Researcher: How does a nanobody grip a mostly helical surface where nonpolar side chains sit among charged ones? It has to cover the greasy parts without stranding a charge away from water. The target is a glutathione binding-like protein from Chamaesiphon sp. VAR_48_metabat_403.

Target sequence: KLGDDGTLQDGYDLDRWMAFLTGDVHPAFCPFFMTARYSTDSSELTKQSIKEASYKLIDRVYQHLDRHLEGKDYVVGNRRTIADAYAFAMIRWGNSLPTGLVNYPNLDRFYHHWREDEGVKRAMEQQQIH

Starting nanobody: QVQLVESGGGLVQAGGSLRLSCAASGSLSRFAMMGWYRQAPGKERELVAAILIGIGLTYYADSVKGRFTISRDNAKNTVYLQMNSLKPEDTAVYYCAAFDYSSKRFYWGQGTQVTVSS

Modeller: The complex structures and their binding outcomes are all computed, not measured. Numbering runs sequentially along each chain, with no antibody scheme. Each variant is compared with the parent, the best design so far.

Researcher: Is the Phe106→Tyr variant, in CDR3, predicted to be the better binder?

Modeller: No, it is predicted to be far worse. Phe106 lies against the target's Leu14, Met18 and Ile82, whereas the variant has no reliable docking arrangement. The added hydroxyl may lack room or a partner in that nonpolar patch.

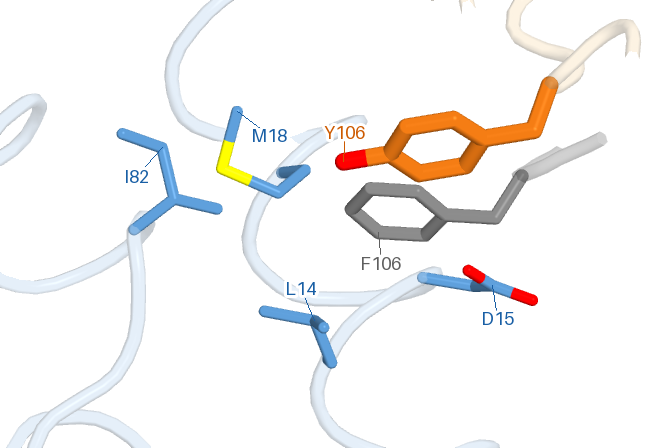
Phe106→Tyr, with the old side chain gray, the new one orange, and target Leu14, Asp15, Met18 and Ile82 blue. These views use one predicted model apiece and draw its polar contacts as dashes; only those that persist from model to model count as bonds in the text.

Researcher: Tell me what Lys104→Tyr, in the same loop, does to affinity.

Modeller: It leaves predicted affinity about unchanged. Lysine touches the target's Ala19, and tyrosine also reaches Gly23. Neither the lost charge nor the added ring seems to matter much, so lysine stays.

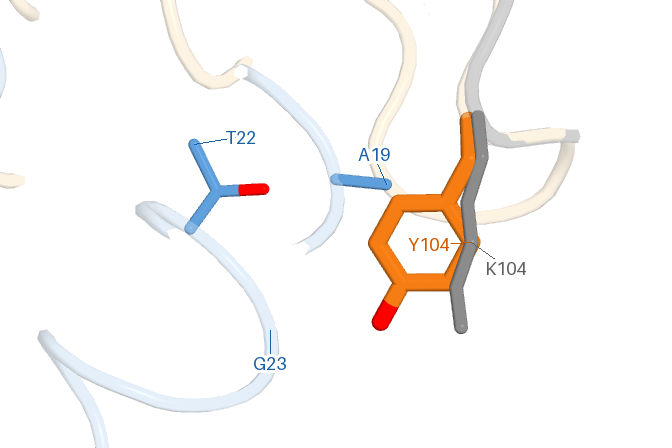
Lys104→Tyr beside target Ala19, Thr22 and Gly23.

Researcher: What is the impact of Met33→Ile, in CDR1, on binding strength?

Modeller: Predicted strength increases, and this becomes the parent. Isoleucine keeps methionine's contact with target Ile82 and adds Tyr86. The binder's Ala32 now meets Tyr86 too, and its Tyr37 rests on Ile82 and hydrogen-bonds to that residue's backbone. Meanwhile, binder Ala50 loses Ile82, and Leu52 loses Ile82 and Ala85. The stiffer, branched side chain may seat the whole face better.

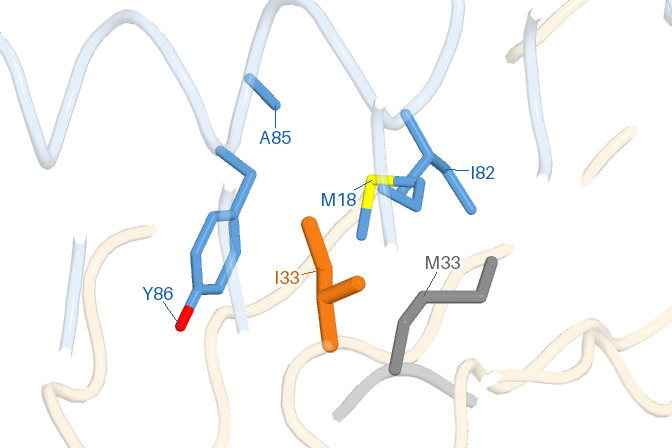
Met33→Ile near target Met18, Ile82, Ala85 and Tyr86.

Researcher: If Ile33→Phe goes in, is the complex more or less stable?

Modeller: Far less stable, by prediction. Isoleucine fits against the target's Ile82 and Tyr86, but phenylalanine yields no trustworthy placement of the binder. Both are hydrophobic, so the ring's size and shape are the likely trouble.

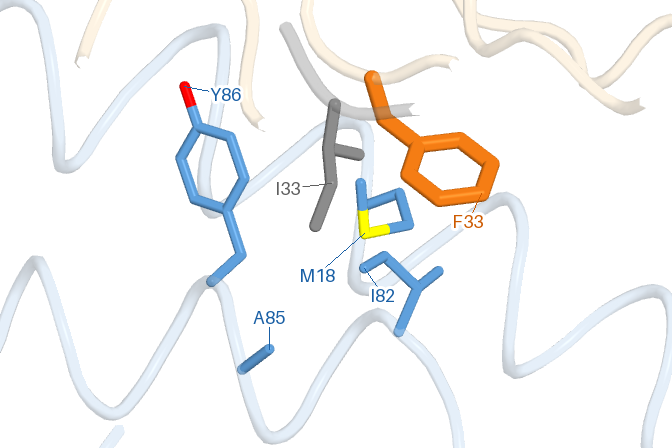
Ile33→Phe near target Met18, Ile82, Ala85 and Tyr86.

Researcher: Would you expect Tyr101→Leu, in CDR3, to destabilise the complex?

Modeller: No, stability likely stays the same. Both side chains lean on target Thr22, a contact that appears to need neither ring nor hydroxyl. The parent keeps tyrosine.

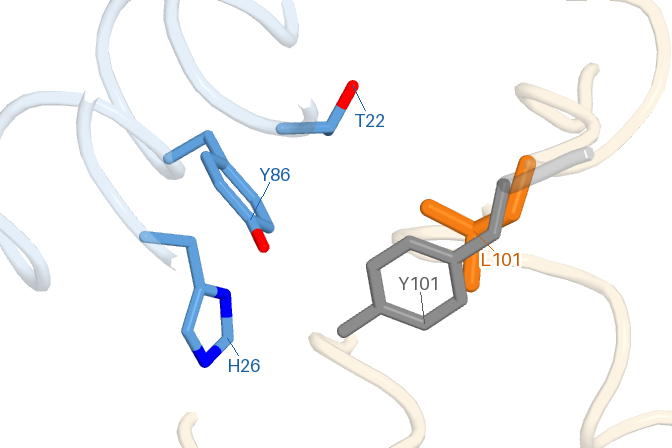
Tyr101→Leu with target Thr22, His26 and Tyr86.

Researcher: Does Gly35→Arg, in CDR1, leave binding unchanged?

Modeller: No, predicted binding drops sharply. Glycine only grazes the target's Ile82, and with arginine the bound arrangement becomes uncertain. A long, charged side chain probably cannot fit where the chains approach so closely.

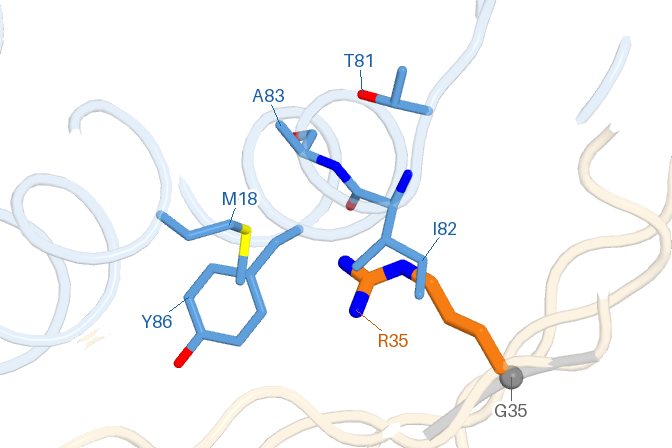
Gly35→Arg laid onto the parent's pose, near target Met18, Thr81, Ile82 and Tyr86.

Researcher: Is Leu57→Thr, in CDR2, predicted to make a better binder?

Modeller: Yes, and it becomes the parent. Leucine touches target Ala89, while the smaller, more polar threonine has no lasting contact with the target. The contacts do not explain this gain.

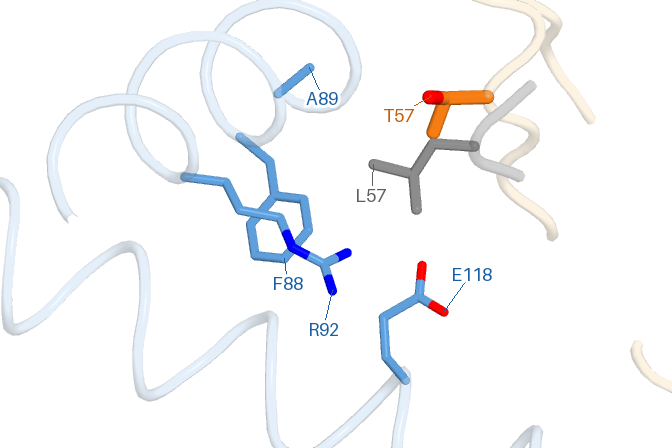
Leu57→Thr with target Phe88, Ala89, Arg92 and Glu118.

Researcher: On this parent, tell me what Tyr101→Leu does to affinity.

Modeller: Again, predicted affinity hardly moves. Leucine takes over tyrosine's contact with target Thr22, just as before, and the substitution is not kept.

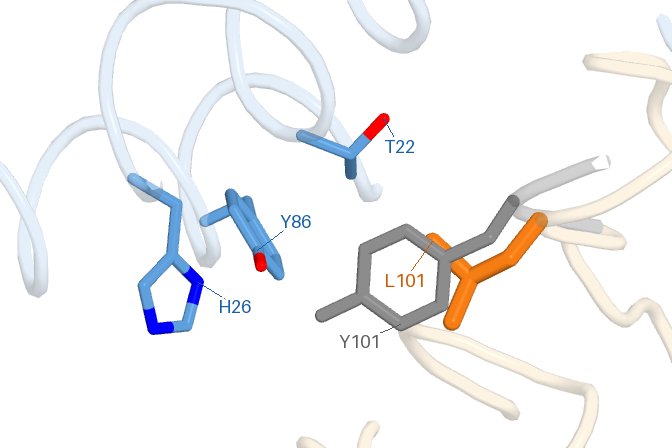
Tyr101→Leu in the Thr57 background, with target Thr22, His26 and Tyr86.

Researcher: How does Phe106→Val affect binding strength?

Modeller: Predicted strength increases greatly, making this the parent. Valine gives up the target's Met18 but still packs against Leu14 and Ile82. Its backbone retains the hydrogen bond to target Asp15 seen in the preceding parent and adds one to Lys1. Binder Arg105 now presses against Asp15, though Lys104 loses a hydrogen bond to target Thr22. A smaller nonpolar side chain plausibly lets the loop settle closer, which would also fit tyrosine's poor showing.

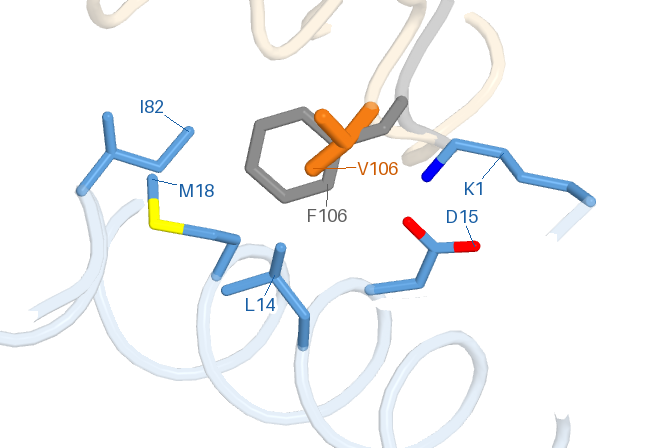
Phe106→Val among target Lys1, Leu14, Asp15, Met18 and Ile82.

Researcher: With Val106→Asp, would the complex be more or less stable?

Modeller: Much less stable in the prediction, with no dependable binding geometry. Aspartate would put a negative charge where valine meets the target's Leu14 and Ile82, and close to its Asp15. Stripping water from that charge and bringing it near another is probably costly, so small size alone seems insufficient.

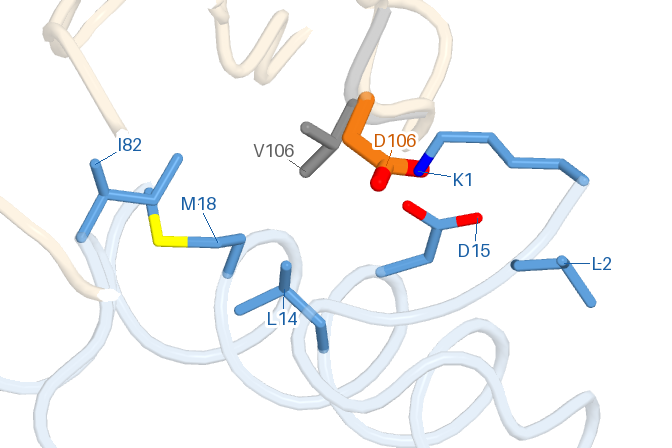
Val106→Asp laid onto the parent's pose, near target Lys1, Leu14, Asp15, Met18 and Ile82.

Researcher: Would you expect Thr58→Asp, in CDR2, to destabilise the complex?

Modeller: No, stability is likely about the same. Neither residue holds a consistent contact with the target, so this charge can presumably stay in water. Threonine remains.

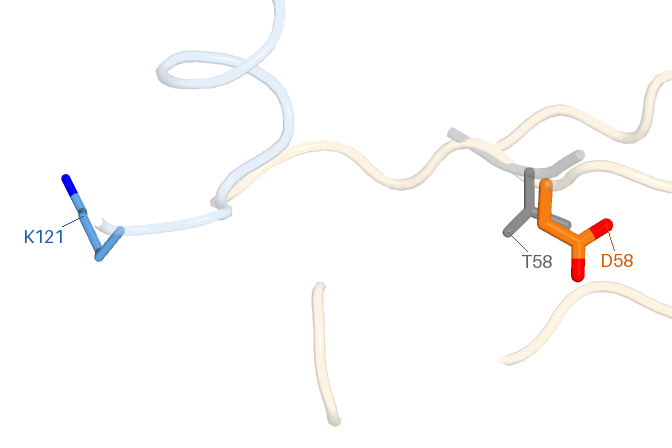
Thr58→Asp with target Lys121.

Researcher: Does Arg105→His, in CDR3, leave binding unchanged?

Modeller: Yes, essentially, according to the prediction. Arginine forms a salt bridge with target Asp15, while histidine offers a hydrogen bond, and both pack against it. A polar partner may be enough without a full positive charge. The parent keeps arginine.

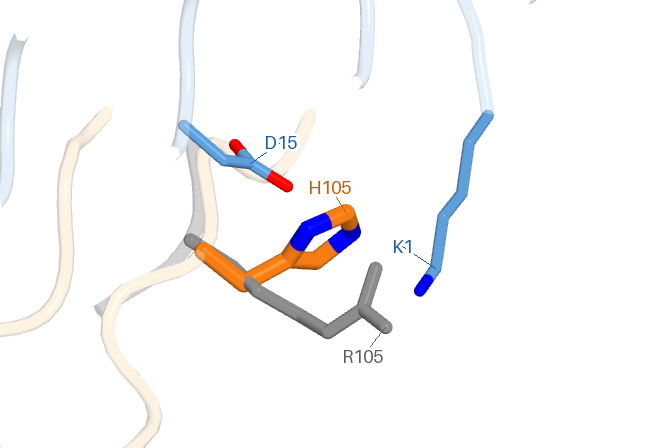
Arg105→His beside target Lys1 and Asp15.

Researcher: Is the Tyr101→Gln variant predicted to bind better?

Modeller: No, it is predicted to be comparable and is not carried forward. Glutamine lets go of target Thr22, and binder Arg105 stops packing against Asp15. Together with the leucine variants, this suggests that position 101 contributes little.

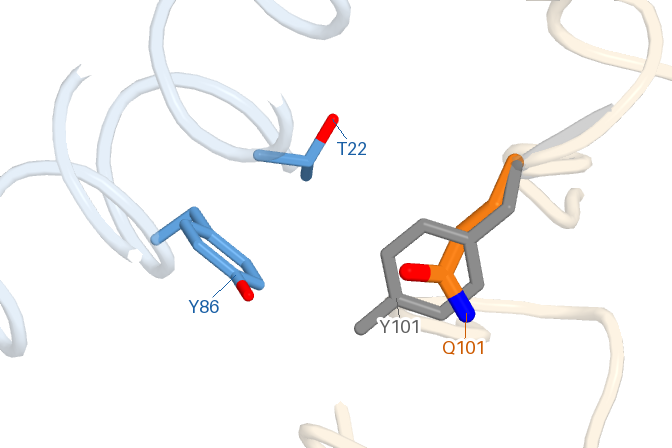
Tyr101→Gln with target Thr22 and Tyr86.

Researcher: Tell me what Leu52→Phe, in CDR2, does to affinity.

Modeller: It lowers predicted affinity. Leucine contacts the target's Tyr86, and phenylalanine extends that to Ala85 and Ala89. However, binder Ala32 loses target Thr22 and Tyr86, and binder Ile55 loses His26. The larger ring may gain its own contacts by propping its neighbours away. Leucine stays.

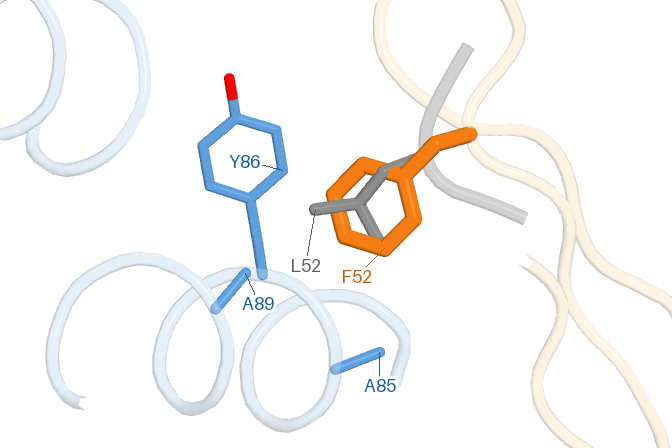
Leu52→Phe against target Ala85, Tyr86 and Ala89.

Researcher: What impact does Gly35→Ser have on binding strength?

Modeller: Predicted strength is essentially unaffected, so glycine stays. Like glycine, serine just brushes target Ile82. There seems to be room for a small side chain, though not for arginine.

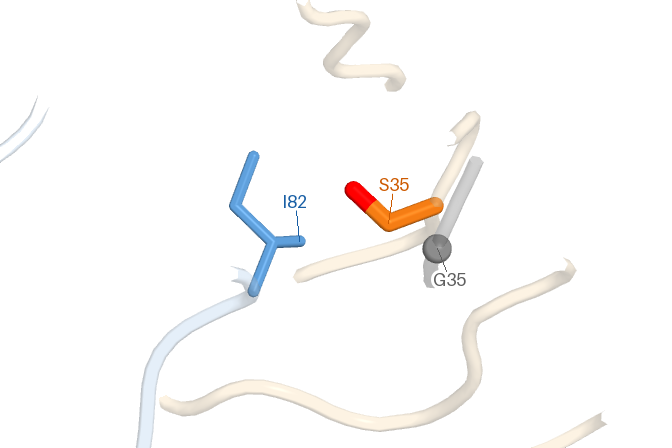
Gly35→Ser beside target Ile82.

Researcher: Which design comes out best overall?

Modeller: The one carrying Met33→Ile, Leu57→Thr and Phe106→Val. It is predicted to bind far better than the starting nanobody, and its interface is modelled with confidence.

Final sequence: QVQLVESGGGLVQAGGSLRLSCAASGSLSRFAIMGWYRQAPGKERELVAAILIGIGTTYYADSVKGRFTISRDNAKNTVYLQMNSLKPEDTAVYYCAAFDYSSKRVYWGQGTQVTVSS

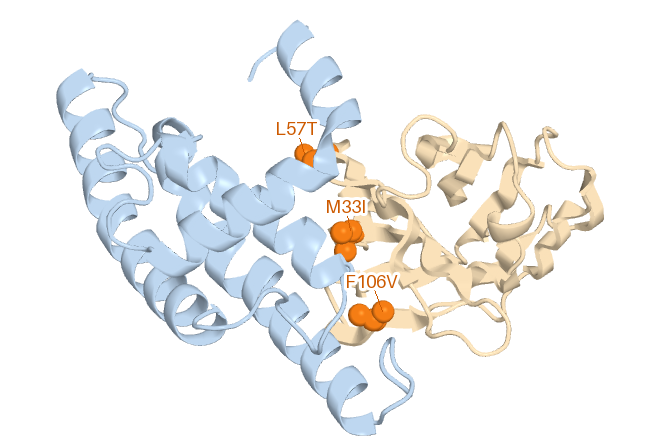
The whole final complex, with the target pale blue, the binder pale orange and the side chains that differ from the start as orange spheres.

Researcher: So what does this target want from a binder?

Modeller: The predictions favor compact nonpolar side chains around the target's Ile82, Tyr86 and Leu14. That means isoleucine at binder position 33, leucine at 52 and valine at 106, where the backbone also hydrogen-bonds to target Lys1 and Asp15. Position 35 is best kept small, and threonine is preferred to leucine at 57, for unclear reasons.

In the modelled complex, the binder's framework Tyr37 and Leu47 also enclose Ile82, its Phe99 covers target Met18, Ala19 and Thr22, and its Glu44 forms a salt bridge with target Arg79, though none of these is varied here. Binder position 105 accepts arginine or histidine opposite Asp15, while 58, 101 and 104 tolerate the substitutions tried without gaining from them.

The predictions argue against aromatic bulk at 33, 52 and 106, and against crowding a charge into the core, as with arginine at 35 or aspartate at 106. They favor a side chain that lets its neighbours fit over one that simply touches more of the target.